# Shaping an antibody against a helix-turn-helix protein

The target is a helix-turn-helix domain containing protein from Microbacterium, possibly a single domain of it. The site is an acid-rich helical surface with adjoining loops.

Target: MDVKQVALPRATIQALIDGYHAGESTYRLAERFGILRNTVRDALRRHGVAVSGAKVQLLSEDDKAEIRERRQLGETIAALAYDFAVSPITIRRALR

Starting antibody Fv: VH: QVQLQESGPGLVAPSQSLSITCTVSGFSLTDLRLNWVRQPPGKGLEWLGMIRNDDIINYNSALKSRLSISKDNSKSQVFLKMNSLHTDDTARYYCARNDSLRSIYWGQGTTVTVSS VL: DIVLTQSPASLSASVGETVTITCRASGNIKNRLAWYQQKQGKSPQLLVYYANKLADGVPSRFSGSGSGTQYSLKINSLQPDDFGSYYCQHTGPISTFGGGTKLEIK

The two are predicted to dock like this:
């Protein structure tokens, strides 16, 4: 059974294309726009962009250790997300 | 125990490129953050860049156009490449792992001389 | 990138004296500042992290202070082993070092 995908706004699609050509991974773009990585990949491929299948890890174990320490020092999840260039969800996962 | 060892070309001519390898013992590179830092003779420390994971590489903005950091997880190696060398690029080059706010582990460094 | 202006560039002091080295940032770095000591011929060693926390094994005669754009490293009761160079570092996503302070003991 095919599932219809909601079309992304045209401005969003262009931003995905521009970001990918500038070197951002589909994982990074998904974080920035708050959408699924597969949605990013599929949108890029529909618009003729050759997309790598390689997996990307957003946070190393060293990153997570620093995140835990800065959280204990009182830094907010929002500040951490900004500095590590990931979503707040990704920060919350590192803290669990 | 984490061990970091830099290896590089020693002597390089101006206008050429240098490549330096940081070999890491005993850990997967996907677990690590690695920095490159250099120090010209008699001068201060200069941060060159950091690789946090496969996707995130941060560079010193003044040098970004000439720098490339990459890694090979299967060999536990991180690479620094610098193009269009000048004699001012003569320095001791270090790799360093900062595994938290309170810990940083340095290699011994390797000296690169850029001489015409 | 954040520019760190470290002062003084060099200083001489006697054993037993107290010295202060300063580091001024071009913007608010929110205590993400480290201090390093470097002995001649050696790799740098961490003294202070997060502006005012001592790294493990660092004697309590070292202390860091400051916030915002102004930070200091204080060394009380200088020992002969304290001479060398000192660097501040902003530890943000794009990192920078101060220009260094060479501490010579008379």
């Amino acid at each position: 059974m095919d599932v219809k995908q909601v079309a992304l706004p045209r401005a969003t699609i262009q931003a995905l294309i521009d970001g990918y050509h500038a070197g951002e991974s589909t994982y990074r773009l998904a974080e920035r726009f708050g959408i699924l990585r597969n949605t990013v990949r599929d949108a890029l491929r529909r618009h003729g962009v050759a997309v790598s299948g390689a997996k990307v890890q957003l946070l190393s174990e060293d990153d997570k250790a620093e995140i835990r320490e800065r959280r204990q020092l009182g830094e907010t999840i929002a500040a951490l997300a900004y500095d590590f260039a990931v979503s707040p969800i990704t920060i919350r996962r590192a803290l669990r | 125990q984490v061990q970091l060892q830099e290896s590089g070309p020693g002597l390089v001519a101006p206008s050429q490129s240098l490549s330096i390898t940081c070999t890491v013992s005993g850990f997967s590179l996907t677990d690590l953050r690695l920095n490159w830092v250099r120090q010209p003779p008699g001068k201060g420390l200069e941060w060159l860049g950091m690789i946090r994971n496969d996707d995130i590489i941060n560079y010193n903005s003044a040098l970004k156009s000439r720098l490339s950091i990459s890694k090979d997880n299967s060999k536990s190696q991180v690479f620094l490449k610098m193009n269009s060398l000048h004699t001012d690029d003569t320095a001791r080059y270090y790799c360093a792992r900062n595994d938290s706010l309170r810990s940083i582990y340095w290699g011994q460094g390797t000296t690169v001389t850029v001489s015409s | 990138d954040i520019v760190l202006t470290q002062s003084p560039a060099s200083l001489s002091a006697s054993v037993g004296e107290t010295v202060t080295i300063t580091c001024r940032a071009s913007g608010n770095i929110k205590n993400r500042l480290a201090w390093y000591q470097q002995k001649q011929g050696k790799s740098p060693q961490l003294l202070v992290y997060y502006a005012n926390k001592l790294a493990d094994g660092v004697p309590s005669r070292f202390s860091g202070s400051g916030s915002g754009t102004q930070y200091s490293l204080k060394i009380n009761s200088l020992q002969p082993d304290d001479f060398g160079s000192y660097y501040c570092q902003h530890t943000g996503p794009i990192s920078t070092f101060g220009g260094g302070t060479k501490l010579e003991i008379k």

HC and LC mark the antibody's heavy and light chains, each numbered sequentially; residues without either label belong to the target. All structures and outcomes here are computed estimates, and none has been measured. Each step mutates the parent sequence, the best design so far, which changes only when a variant ranks higher.

## The heavy-chain loops

Problem: What comes of serine in place of HC Asp31, threonine in place of HC Asn53, phenylalanine in place of HC Asp99 and glutamate in place of HC Ser100? HC Asp31 hydrogen-bonds to the backbone of Glu61 and Asp62, and HC Asn53 to that of Gln57 and Leu58; the others graze the target.

Solution: The variant ranks lower. The pose shifts, those bonds disappear and HC Arg33 loses its packing. HC Glu100 lies against Glu66, where repulsion may contribute.

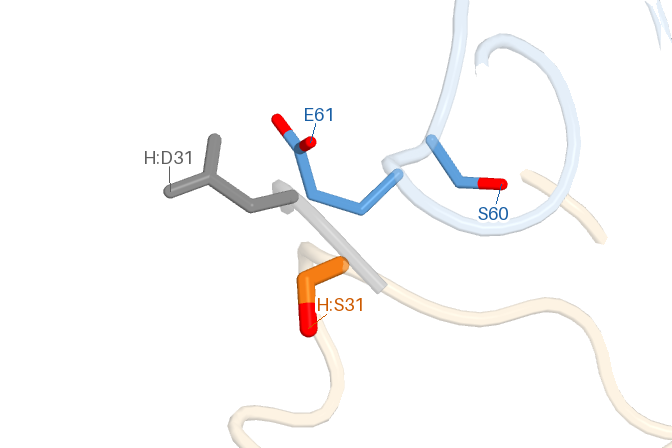
Serine (orange) in place of HC Asp31 (gray), with target Ser60 and Glu61 (blue). In every panel, a dashed line is a polar contact in that particular model; the text goes by what most predictions agree on, which may be fewer bonds.

Problem: HC Leu101 rests against Glu66, Glu69 and Arg70. What does histidine in its place do?

Solution: It is predicted to weaken binding. No reliable pose emerges, but a polar ring may fit these side chains' hydrocarbon stems less well.

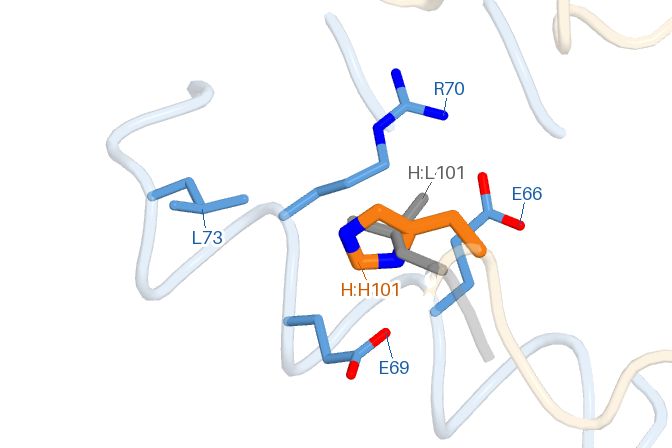
Histidine in place of HC Leu101, overlaid on the parent pose by Glu66, Glu69 and Arg70.

Problem: What about tyrosines in place of HC Leu32 and HC Arg33, asparagine in place of HC Asp99 and valine in place of HC Leu101? HC Arg33 forms salt bridges with Asp63 and Glu66, while HC Leu32 skims Ser60 and Asp62.

Solution: The set is predicted to be deleterious. Its pose is uncertain, though lost charge pairing is a plausible cause.

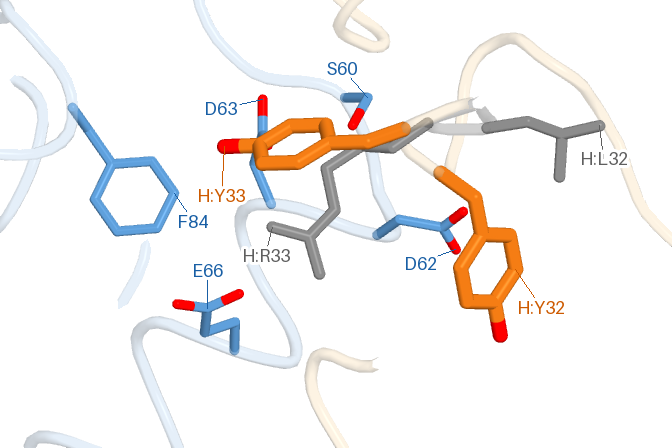
Tyrosines in place of HC Leu32 and HC Arg33, overlaid on the parent pose by Asp62, Asp63 and Glu66.

Problem: How do arginine in place of HC Leu32, asparagine in place of HC Leu101 and glutamine in place of LC Ala55 fare? Only HC Leu101 has substantial target contact.

Solution: They rank far lower, without a dependable pose. Losing that leucine's packing may matter, but this step cannot separate the mutations.

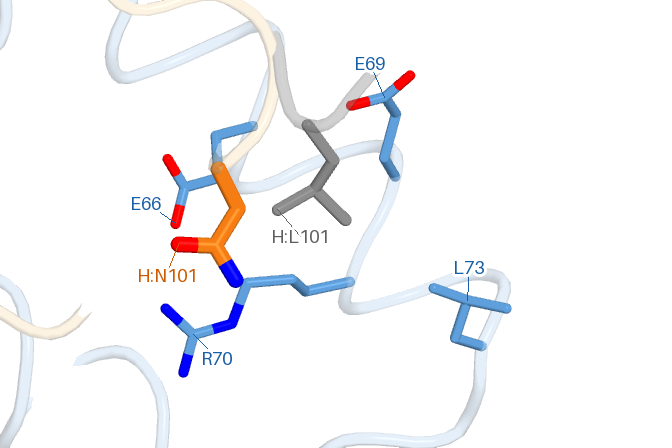
Asparagine in place of HC Leu101, overlaid on the parent pose by Glu66, Glu69 and Arg70.

Problem: HC Arg52 pairs with Asp63, lies against Phe84 and hydrogen-bonds to its backbone. What does threonine in its place do?

Solution: Predicted binding diminishes sharply. The pose is unresolved, but a short, neutral side chain probably cannot span those partners.

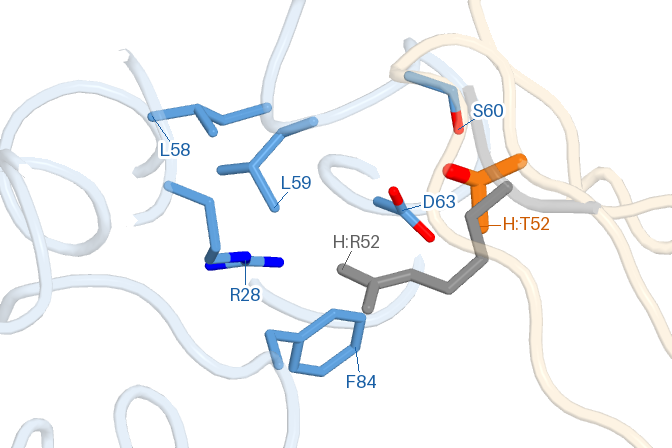
Threonine in place of HC Arg52, overlaid on the parent pose by Asp63 and Phe84.

## The light chain and the target's loops

Problem: What follows from leucine in place of HC Asn98, alanine in place of HC Ser100 and lysines in place of LC Arg32 and LC Tyr50? The HC pair makes only glancing contact. LC Arg32 pairs with Asp83, and LC Tyr50 touches Leu73 and hydrogen-bonds to Glu75.

Solution: This step is predicted to be strongly deleterious. With no trustworthy pose, loss of the tyrosine's contacts is only one possible reason.

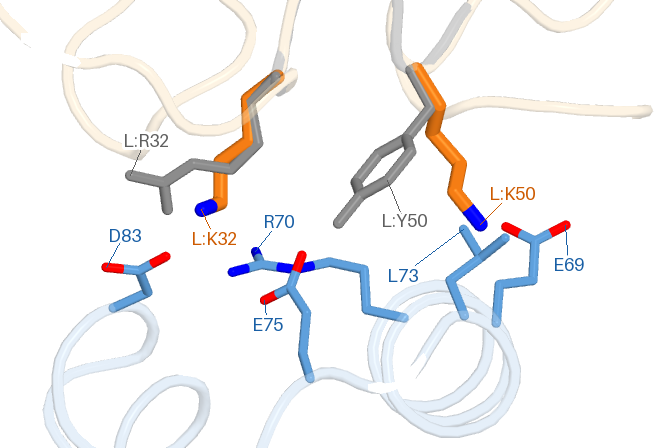
Lysines in place of LC Tyr50 and LC Arg32, overlaid on the parent pose by Leu73, Glu75 and Asp83.

Problem: What about tyrosine in place of HC Leu32, histidine in place of HC Asn53, serine in place of HC Asp99 and lysine in place of LC Arg32? The main existing contacts join HC Asn53 to Gln57 and Leu58, and LC Arg32 to Asp83.

Solution: The combination is predicted to boost binding and becomes the parent sequence. In a shifted pose, HC Tyr32 leans on Asp62, and HC His53 keeps the Gln57 bond while meeting Leu59 and Ser60. LC Lys32 pairs with both Glu75 and Asp83, and HC Asp31 leaves the like-charged Glu61. Packing and charge matching may both help.

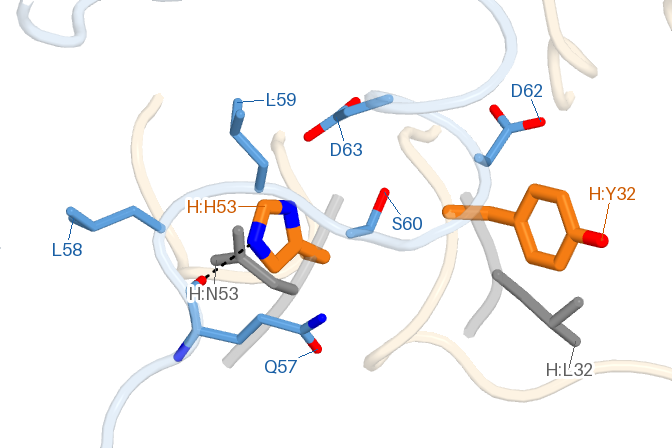
Histidine in place of HC Asn53 and tyrosine in place of HC Leu32, with Gln57, Leu59, Ser60 and Asp62.

Problem: HC Asp54 forms a salt bridge with Arg28. What does valine in its place do?

Solution: It is predicted to be beneficial and is kept. Valine only brushes Val56, Gln57 and Leu58, but HC Arg52 gains packing against Phe84 and HC His53 a bond to the Ser60 backbone. Giving up the bridge may let these neighbors settle.

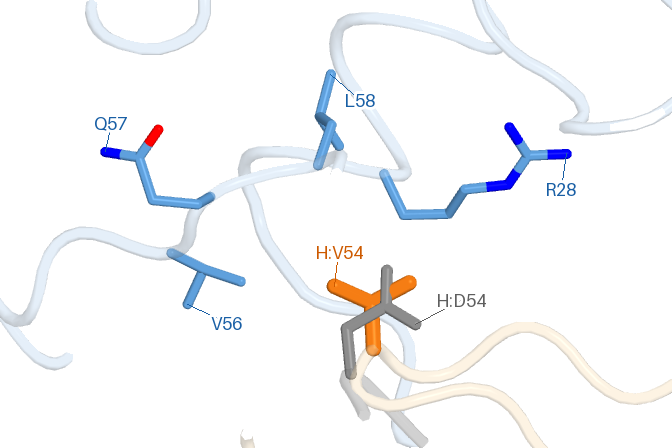
Valine in place of HC Asp54, with Arg28, Val56, Gln57 and Leu58.

Problem: How do asparagine in place of HC His53, tyrosine in place of HC Asp55 and glutamine in place of LC Lys32 fare? The histidine bonds to Gln57 and Ser60, the aspartate touches Glu24, and the lysine bridges Glu75 and Asp83.

Solution: They rank lower. HC Asn53 bonds to Gln57 and Leu58, HC Tyr55 meets Tyr27, and LC Gln32 merely hydrogen-bonds to Asp83. The lost salt bridges may outweigh the new contacts.

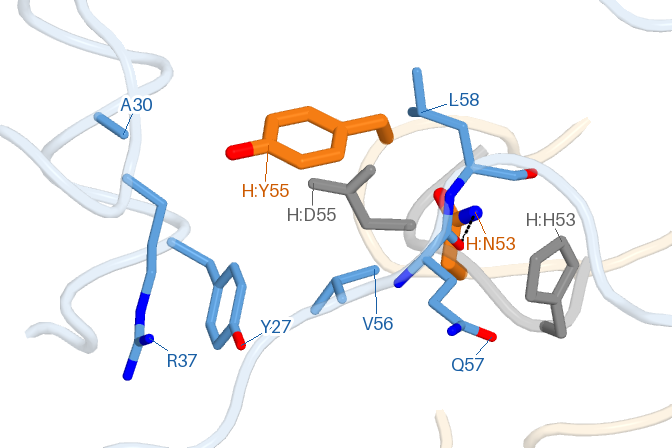
Asparagine in place of HC His53 and tyrosine in place of HC Asp55, near Tyr27 and Gln57, with the parent overlaid on the new pose.

## Around the acidic helix

Problem: What comes of proline in place of HC Asn98, lysine in place of HC Ser99 and alanine in place of HC Ser100? The first two graze Asp62; the third touches Glu66 and bonds to Asp62 through its own backbone.

Solution: The variant ranks higher, and all three mutations carry forward. HC Ala100 keeps those contacts and adds Ala65, while the others stay marginal. Proline might stiffen the loop, and lysine might suit the acidic surroundings.

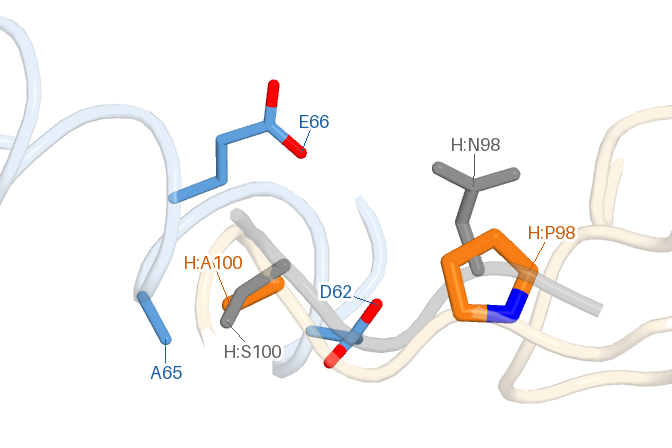
Alanine in place of HC Ser100 and proline in place of HC Asn98, with Asp62, Ala65 and Glu66.

Problem: What about glycine in place of HC Leu101, phenylalanine in place of HC Arg102 and histidine in place of LC Tyr50? The leucine covers the helix, the arginine pairs with Glu69, and the tyrosine bonds to Glu75.

Solution: Binding is predicted to weaken greatly. Neither new HC residue holds a contact, LC His50 retains only Leu73, and LC Tyr49 loses its bond to Glu69. These losses probably add up.

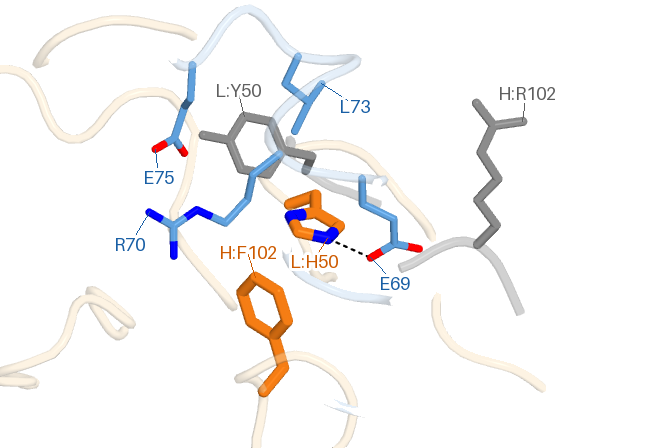
Histidine in place of LC Tyr50 and phenylalanine in place of HC Arg102, with Glu69, Leu73 and Glu75.

Problem: What follows from phenylalanine in place of HC Tyr32, valines in place of HC Ile56 and HC Ala100, and alanine in place of LC Pro93? The tyrosine and alanine contact Asp62, the proline rests on Asp83, and the isoleucine has no steady partner.

Solution: The result ranks far lower. HC Phe32 keeps Asp62 and HC Val56 reaches Arg28, but HC Val100 loses Glu66, LC Ala93 scarcely meets Asp83, and HC Arg52 loses its Phe84 bond. Small shape changes may together disturb a close fit.

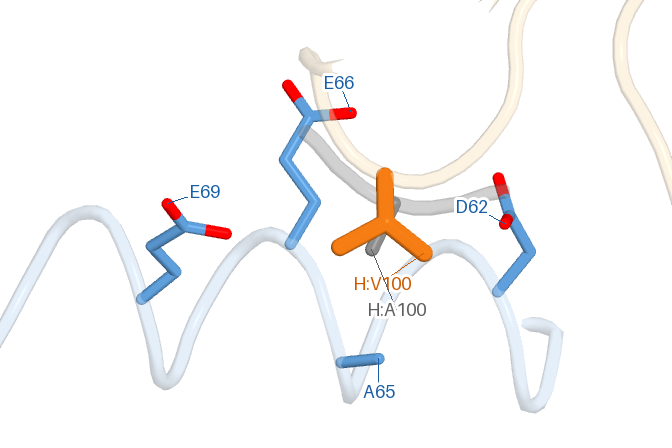
Valine in place of HC Ala100, with Asp62, Ala65 and Glu66.

Problem: How do asparagine in place of HC Arg33, alanine in place of HC Pro98 and glycine in place of LC Lys53 fare? The arginine bridges Asp63 and Glu66; the others brush Asp62 and Leu73, respectively.

Solution: They are predicted to diminish binding markedly. No reliable pose is available, but removing the arginine's charge is the likeliest cause.

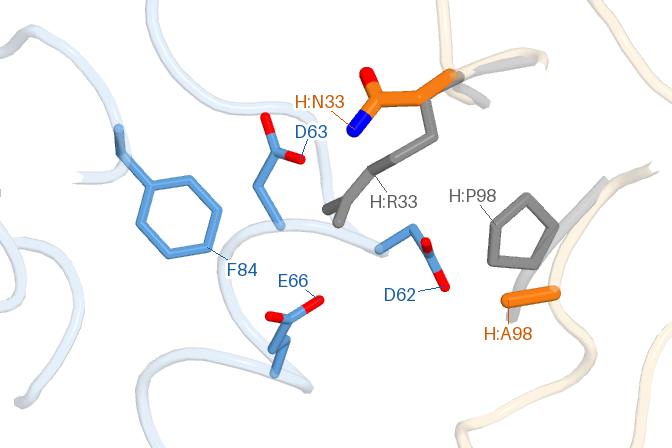
Asparagine in place of HC Arg33 and alanine in place of HC Pro98, overlaid on the parent pose by Asp62, Asp63 and Glu66.

Problem: What comes of threonine in place of HC Val54, glycine in place of HC Leu101 and methionine in place of HC Arg102? The valine skims Val56 and Gln57, while the other two engage Glu69.

Solution: This step is predicted to be deleterious. HC Thr54 gains Leu58, but the leucine's packing and the Glu69 salt bridge vanish, and HC Arg52 trades its bonds with Asp63 and Phe84 for one to the Asp83 backbone. Reduced contact with the helix probably dominates.

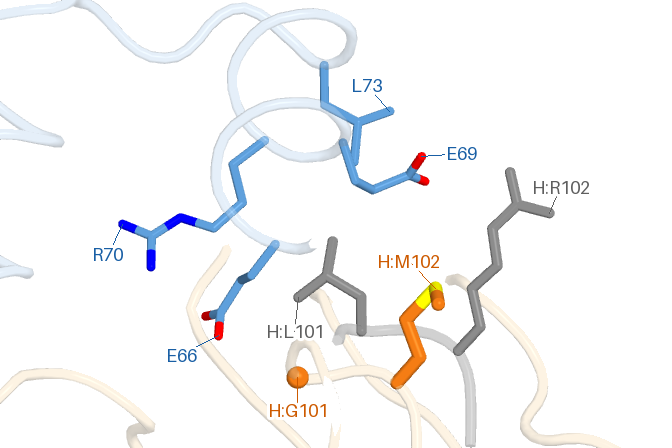
Glycine in place of HC Leu101 and methionine in place of HC Arg102, with Glu66, Glu69 and Arg70.

Problem: HC Ala100 sits against Ala65 and Glu66 and bonds to Asp62. What does serine in its place do?

Solution: It ranks lower. Serine holds no steady contact, and LC bonds to Glu69 and Glu75 disappear. Since serine does contact the helix in an earlier parent sequence, its fit may depend on the surrounding loop.

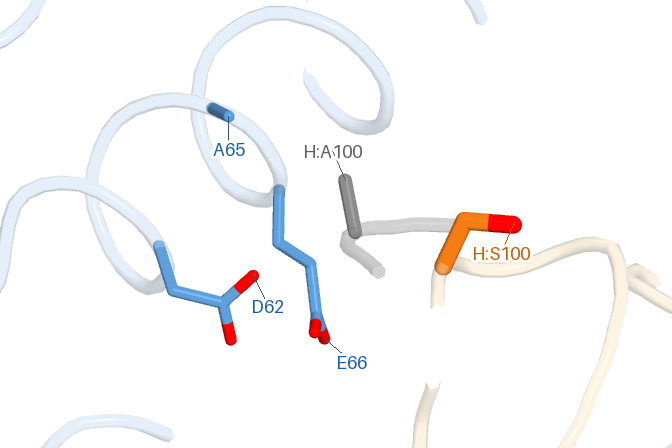
Serine in place of HC Ala100, with Asp62, Ala65 and Glu66.

Problem: What does leucine do in place of HC Arg33, the partner of Asp63 and Glu66?

Solution: It is predicted to weaken binding severely. Leucine finds no lasting contact, and HC Arg52 loses its Phe84 bond. Hydrophobic bulk apparently cannot replace positive charge here.

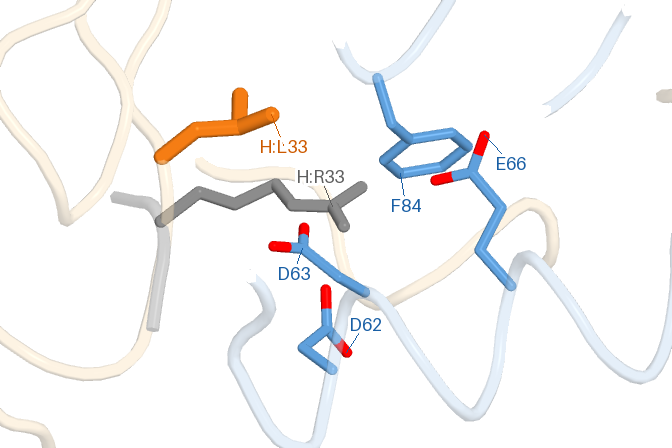
Leucine in place of HC Arg33, with Asp63, Glu66 and Phe84.

## The whole interface

The best design carries HC Tyr32, HC His53, HC Val54, HC Pro98, HC Lys99, HC Ala100 and LC Lys32. It ranks far higher than the start, with moderate confidence in its predicted interface.

Final design: VH: QVQLQESGPGLVAPSQSLSITCTVSGFSLTDYRLNWVRQPPGKGLEWLGMIRHVDIINYNSALKSRLSISKDNSKSQVFLKMNSLHTDDTARYYCARPKALRSIYWGQGTTVTVSS VL: DIVLTQSPASLSASVGETVTITCRASGNIKNKLAWYQQKQGKSPQLLVYYANKLADGVPSRFSGSGSGTQYSLKINSLQPDDFGSYYCQHTGPISTFGGGTKLEIK

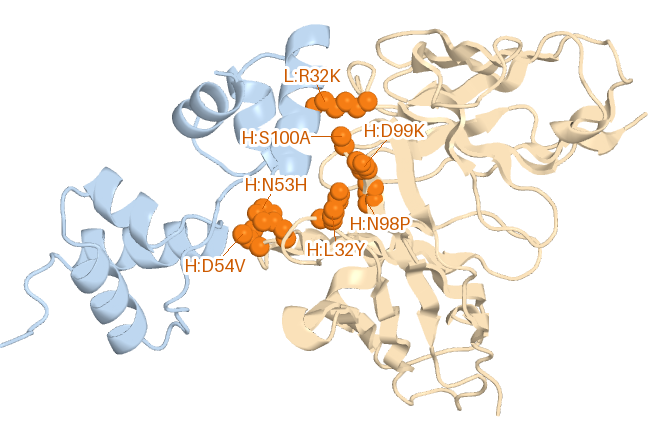
The final complex, with the target pale blue, the antibody pale orange and mutated side chains as orange spheres.

The predictions favor long, positive side chains facing the target's acids. Single mutations support HC Arg33 at Asp63 and Glu66, and HC Arg52 at Asp63 and Phe84. Support for HC Arg102 at Glu69 and LC Lys32 at Glu75 and Asp83 comes only from combined mutations.

They also favor small, nonpolar HC Ala100 and aliphatic HC Leu101 against the helix, and neutral valine over aspartate at HC position 54. The rings of HC Tyr32, HC His53, LC Tyr50 and LC Pro93 supply packing, though none is tested alone. The changes to avoid, by these predictions, are neutralizing the acid-facing residues and putting polar side chains at HC positions 100 and 101.